# Reshaping a Minibinder for a Dabb Family Protein

A lone arginine stood among the acidic and hydrophobic side chains of our site, a largely helical patch on a Dabb family protein from Labrys.

The target: MIRHCVFLQFRNDIAEETIDELLADFALMKNIVPGLSAVVAGRNDSREGLDRGFRHGFIMDFDNEAAREAYLSHPARAALAERLLPCLDSGLDGVMVADFTL

The starting minibinder, 92 residues long: SRGIREAIRELKELKEEVQRVDDAELRRLGEELGRRSVAMARRAFGGRPTYYSAFLSNLQILREFLAAADAQAAIALIDFIVLRLERILRSQ

Co-folded model of the target and the binder:
Amino acid sequence: MIRHCVFLQFRNDIAEETIDELLADFALMKNIVPGLSAVVAGRNDSREGLDRGFRHGFIMDFDNEAAREAYLSHPARAALAERLLPCLDSGLDGVMVADFTL
Amino acid sequence: SRGIREAIRELKELKEEVQRVDDAELRRLGEELGRRSVAMARRAFGGRPTYYSAFLSNLQILREFLAAADAQAAIALIDFIVLRLERILRSQ
């Protein structure tokens, strides 16, 4: 199983409704990518003061590498990425990704 | 809403056409989608700028797949857009 963790820093002028809809649409990918078995998405509410401005994110669990590749190459994911990027603070510097094999 | 249901119907019809046509016709379908995208979005999401903007963005990317004659990518994206519209319809 692969756990794909994405942390996001949105620009301050992006409405929370816009962020919520983007995250909901990423979660919707669970319904169309075989082997994408779980998605959680939401706000980073850590109280440790260590979020580095990354106040939102999502985590996806893939059954295997083939499922992760199917997601990464999916046309819907490409569309979501195009909607997401203009909303990020400093472009790709507003994205942190960690993948864990479990 | 009636506009969202119409958009779903139009996208399902487009999916059926995409499955049975050649590359030149795929490009024509993309041009037709481009001409009607704003009207479709206004009927579905007029007055709801977050939904309107997201839907238009998805339609533009769908048009790009059709212009590239990438039938499989177009079909996959239509399925996602329809699923998204159905989710929105249920939440009203």

Every structure and verdict here came from prediction, and no affinity was measured. In each round, a script made swaps in the binder's best version so far, which we will call the parent.

## Round 1

We began with F to L at position 65 and F to W at position 80. The binder's F65 rested on target P75, and F80 nestled among target D25, L28, M29, I32, A76 and L80.

Predicted affinity fell, and the parent stayed. L65 only grazed the proline, and W80 lost target L28 and M29, so poorer packing at either position could have been responsible.

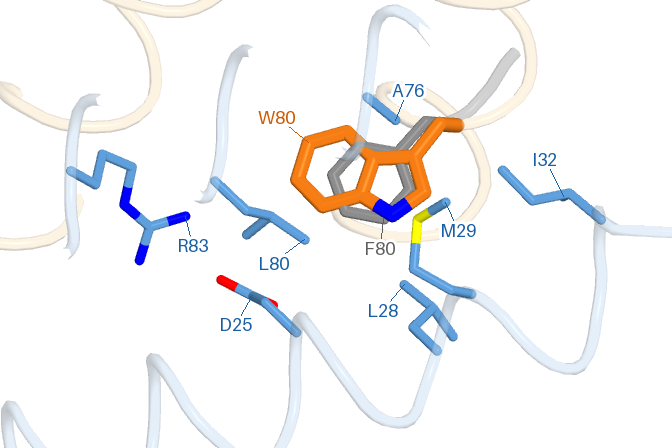
F to W at position 80, old side chain gray and new orange, with target residues including L28, M29 and I32 in blue. These views use one predicted model apiece and draw its polar contacts as dashes; the description keeps to bonds found in a majority of the models.

## Round 2

Next came F to L at position 80, in that hydrophobic pocket, and L to F at position 83, which lay against target L28 and N31.

As a result, expected affinity dropped sharply. No reliable complex emerged, though leucine may have underfilled the pocket.

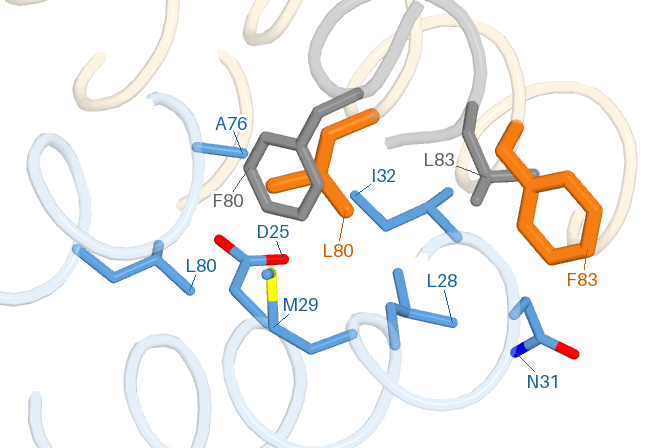
F to L at position 80 and L to F at position 83, near target L28, N31 and I32.

## Round 3

This round combined I to S at position 61, F to V at position 80 and R to E at position 84. I61 had touched target A79 and E82, F80 filled the pocket, and R84 paired with target D25.

The variant was predicted to lose much of its affinity. Its placement was uncertain, but reduced hydrophobic surface and an acid facing D25 were plausible causes.

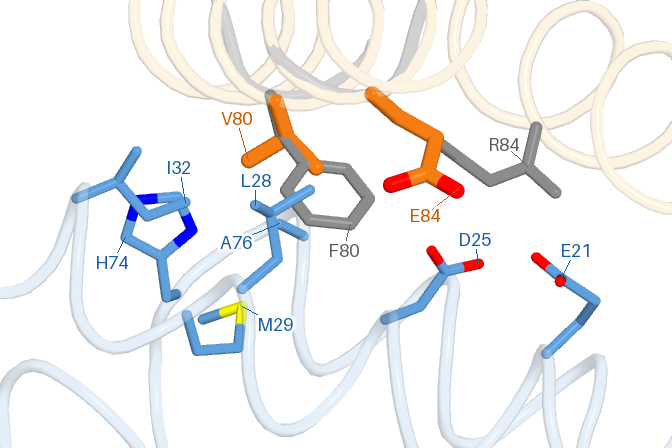
F to V at position 80 and R to E at position 84, overlaid on the parent's pose near target D25 and L28.

## Round 4

The swaps were A to S at position 54, S to Y at position 57 and L to M at position 83. A54 grazed target R83, S57 leaned on it, and the binder's L83 met target L28 and N31.

Computed against the parent, the outcome was strongly negative for binding. Yet Y57 added a hydrogen bond to target E82 and M83 reached target I32, so the contacts left the loss unexplained.

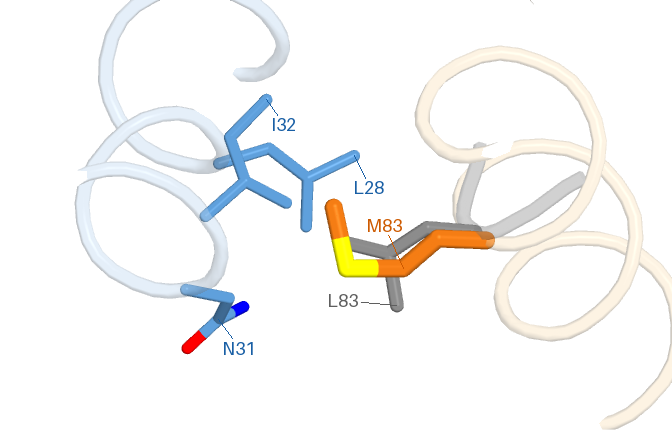
L to M at position 83, beside target L28, N31 and I32.

## Round 5

We then saw S to D at position 53, where serine had no lasting contact with the target.

Modelled recognition of the target was better, and this became the parent. D53 made no lasting contact either, so no direct interaction accounted for the gain.

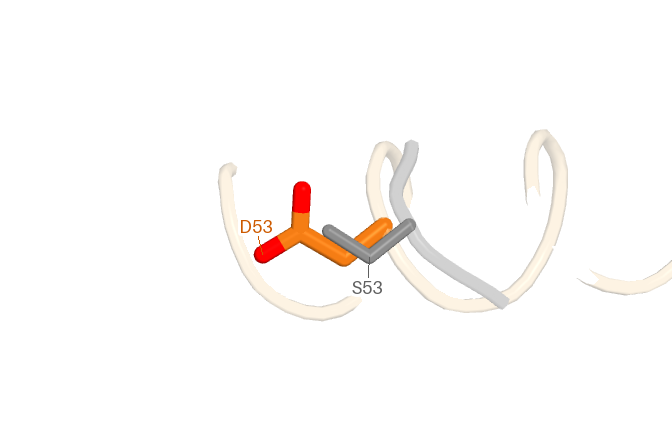
S to D at position 53, with no target residue close enough to draw.

## Round 6

T to E at position 50 came with A to R at position 73. T50 had rested on target E17 and E21, and A73 on target P75.

The mutant was expected to bind less avidly than the parent. R73 still met the proline, but E50 merely brushed target T18, perhaps repelled by the neighbouring glutamates.

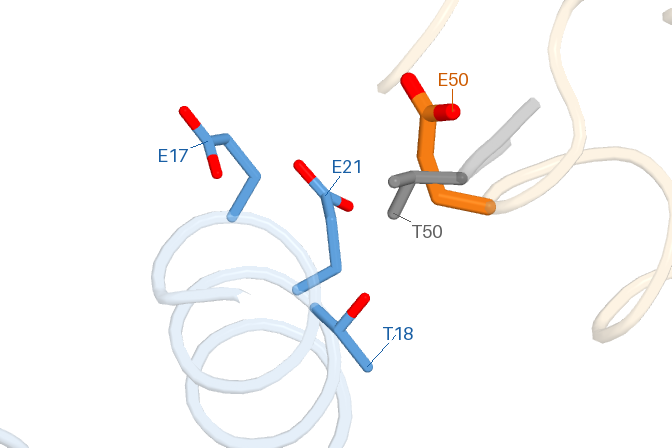
T to E at position 50, near target E17, T18 and E21.

## Round 7

Here we had F to E at positions 65 and 80, and R to E at position 87. The old residues had respectively covered target P75, filled the pocket and paired with target D25.

Predicted affinity showed a large loss. There was no dependable structure, but acids probably suited neither the hydrophobic surfaces nor D25.

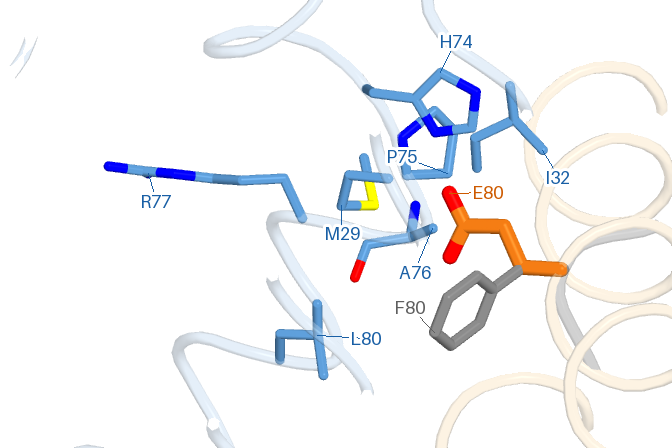
F to E at position 80, overlaid on the parent's pose near target M29, I32 and L80.

## Round 8

V to R at position 38 changed a residue on the binder's second helix that had no steady target partner.

With this swap, computed affinity roughly held, and the parent stayed. R38 found no steady partner either, suggesting that the position lay outside the interface.

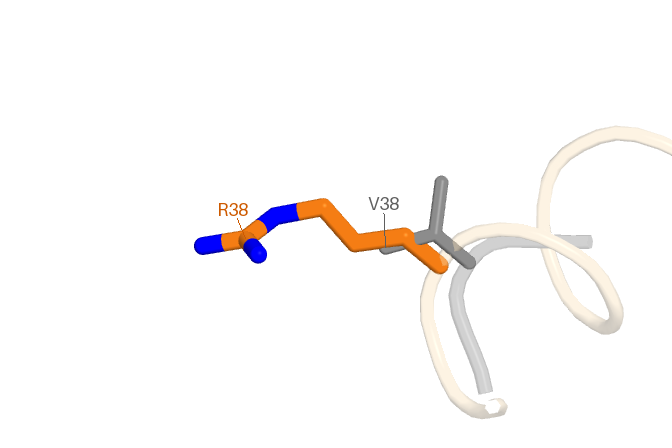
V to R at position 38, with no target residue within drawing range.

## Round 9

F to A at position 65 replaced the ring lying on target P75.

The variant was predicted to lose affinity heavily. A65 had no persistent contact, presumably because a methyl group was too short to cover the proline.

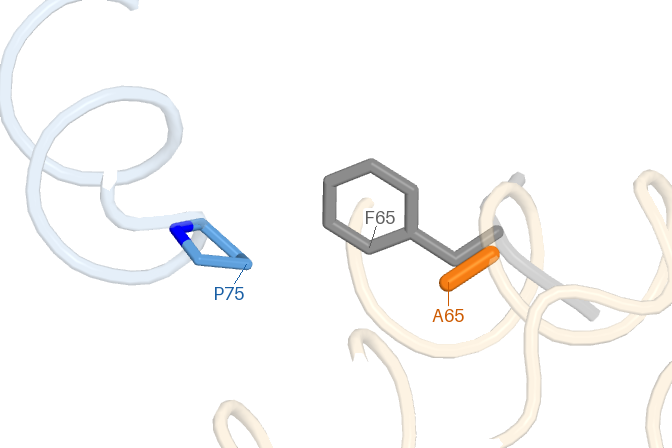
F to A at position 65, opposite target P75.

## Round 10

A to L at position 54 enlarged a side chain that just brushed target R83.

Against the parent, the computed effect on binding was strongly negative. L54 pressed on that arginine while the binder's S57 lost it, which suggested crowding.

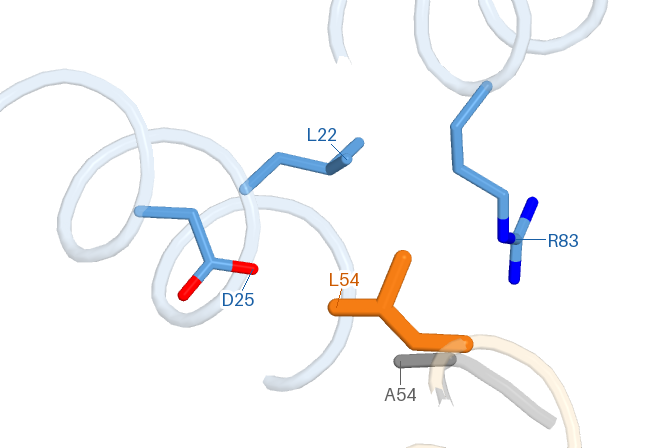
A to L at position 54, near target L22, D25 and R83.

## Round 11

Next were E to R at position 64 and R to S at position 84. E64 sat near the like-charged target E82. R84 touched target L28 and formed salt bridges with E21 and D25, close to the target's own R83.

Predicted recognition improved, and both swaps were carried forward. R64 formed a salt bridge with E82, and S84 a hydrogen bond with D25. Binder T50 gained a hydrogen bond to target T18, and binder R87 settled on target A24 and L28 as binder L83 left L28. Relief of repulsion at either position may have helped.

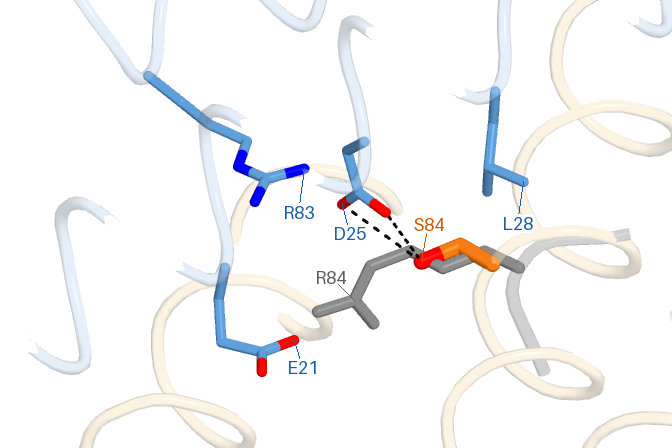
R to S at position 84, among target E21, D25, L28 and R83.

## Round 12

R to K at position 64 altered the partner of target E82, while F to S at position 80 altered the pocket's occupant.

This mutant was expected to bind far less avidly than the parent. It could not be placed reliably, and small, polar serine probably left the pocket unfilled.

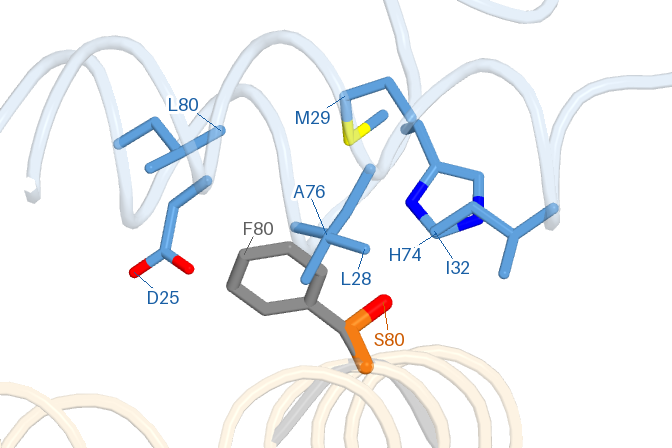
F to S at position 80, overlaid on the parent's pose near target M29, I32 and L80.

## Round 13

We moved to S to Q at position 57, R to K at position 64 and R to H at position 87. S57 had touched target R83, R64 paired with target E82, and R87 with target E21 and D25.

Predicted affinity fell steeply. Q57 and K64 barely reached their partners, H87 kept only target L28, and binder T50 lost its hydrogen bond to target T18. The missing salt bridges were a likely cause.

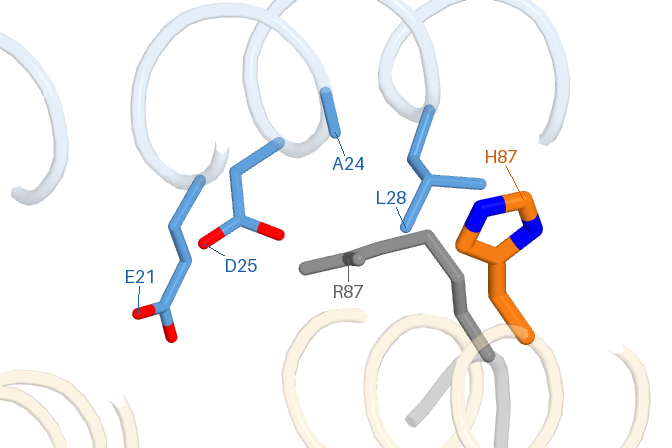
R to H at position 87, near target E21, A24, D25 and L28.

## Round 14

This round brought T to V at position 50, R to A at position 63 and F to M at position 65. T50 hydrogen-bonded to target E17 and T18 and touched E21, R63 had no regular partner, and F65 covered target P75.

As a result, modelled affinity increased, giving a new parent. V50 and M65 preserved the packing, while binder N58 gained a hydrogen bond to target R83 and binder L77 reached target A79. The helices may have seated better, though no swap could be credited individually.

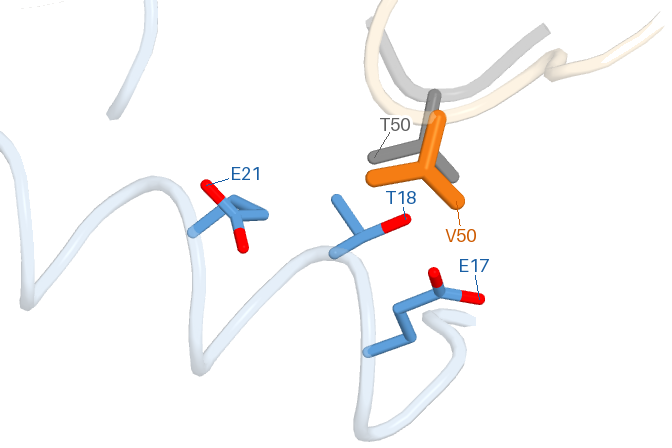
T to V at position 50, beside target E17, T18 and E21.

## Round 15

Y to R at position 51 accompanied I to V at position 61. Y51 had hydrogen-bonded to target E21, and I61 lay against target A79 and E82.

The variant was predicted to gain affinity and became the parent. R51 formed a salt bridge with E21, while V61 kept only A79. The charge pairing plausibly helped, but neither swap was tested alone.

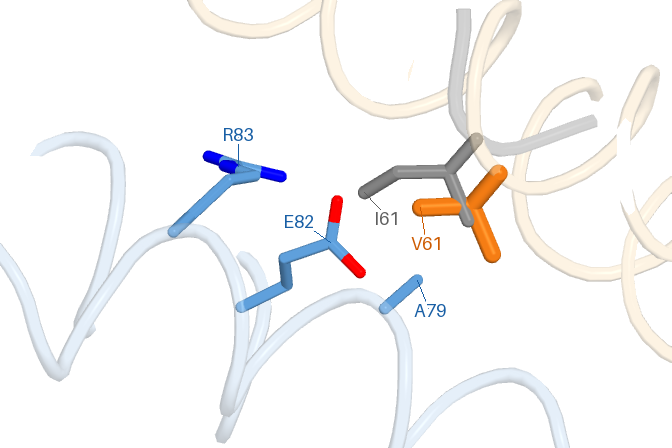
I to V at position 61, near target A79, E82 and R83.

## Round 16

F to E at position 80 now came alone, replacing the ring among target D25, M29, I32, A76 and L80.

The computed outcome was strongly negative for binding relative to the parent. No trustworthy arrangement emerged, consistent with the cost of burying a charge in a hydrophobic pocket.

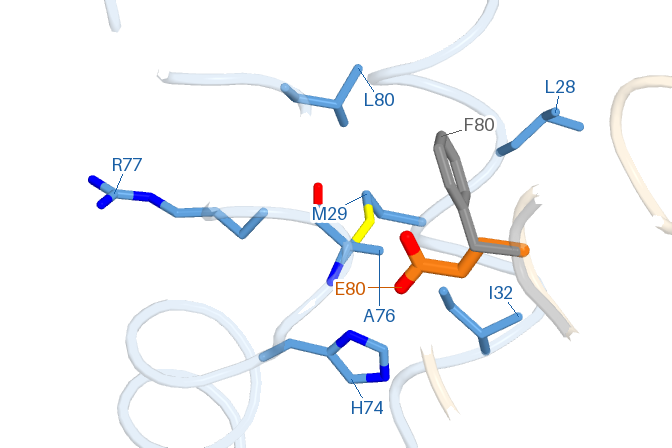
F to E at position 80, overlaid on the parent's pose near target L28, M29 and I32.

## Round 17

Then came A to T at position 54 and N to T at position 58. A54 had grazed target R83, and N58 hydrogen-bonded to it.

Modelled recognition was far poorer. T54 pressed on the arginine, T58 lost the hydrogen bond, and binder S57 lost contact as in round 10. Crowding, the missing bond or both could have been responsible.

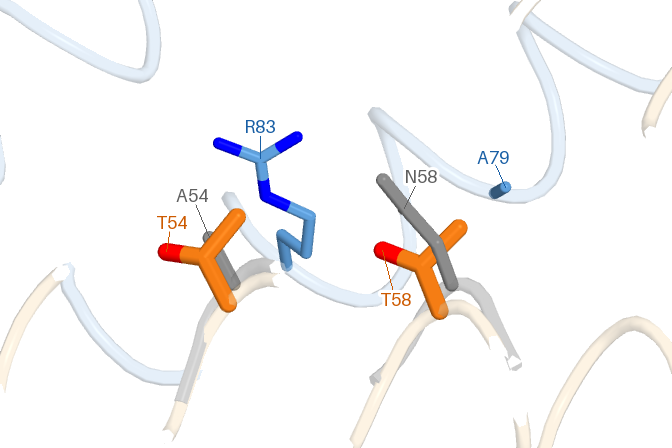
A to T at position 54 and N to T at position 58, near target A79 and R83.

## Round 18

A to S at position 54, beside target R83, was paired with F to E at position 80, in the pocket.

The mutant was expected to bind far less avidly than the parent. No credible complex appeared, and since E80 alone had done the same, the serine's effect remained unknown.

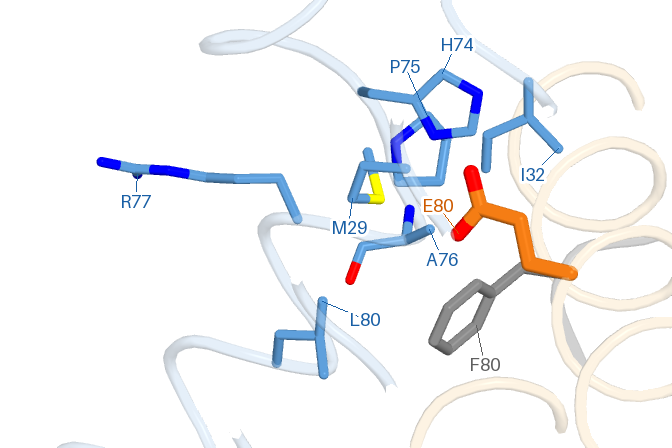
F to E at position 80, overlaid on the parent's pose near target I32, A76 and L80.

## What the predictions favored

The best design came from round 15, carried the swaps of rounds 5, 11 and 14 as well, and ranked far above the start, with a confidently predicted interface.

Its sequence: SRGIREAIRELKELKEEVQRVDDAELRRLGEELGRRSVAMARRAFGGRPVRYDAFLSNLQVLARMLAAADAQAAIALIDFIVLSLERILRSQ

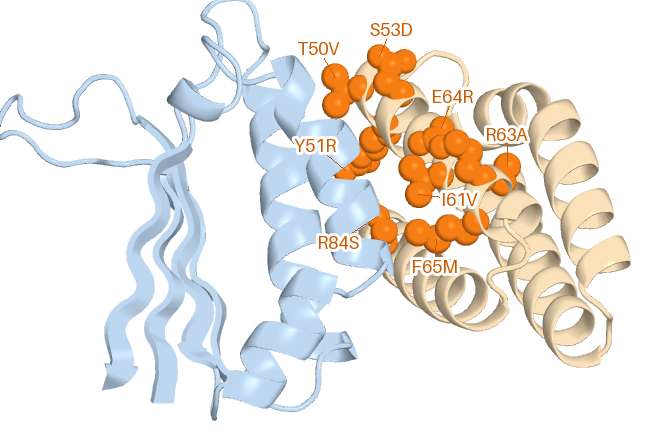
The final complex, with the target pale blue, the binder pale orange and side chains changed from the start as orange spheres.

The predictions favored a hydrophobic centre: phenylalanine at binder position 80 for the pocket around target M29, I32 and L80, and a sizeable nonpolar residue, methionine or phenylalanine, at 65 over target P75. Every variant that replaced F80 fared worse, although only glutamate was tried alone.

Around that centre, they favored arginines at binder positions 51, 64 and 87, facing target E21, E82 and D25. Beside the target's lone arginine, the best design used compact, uncharged residues: A54, S57, N58 and S84. Aspartate at 53 helped for reasons the contacts did not reveal.

The changes to avoid, by these predictions, were a charge in the pocket, alanine at 65, added bulk at 54 and, less certainly, acids facing the target's acids.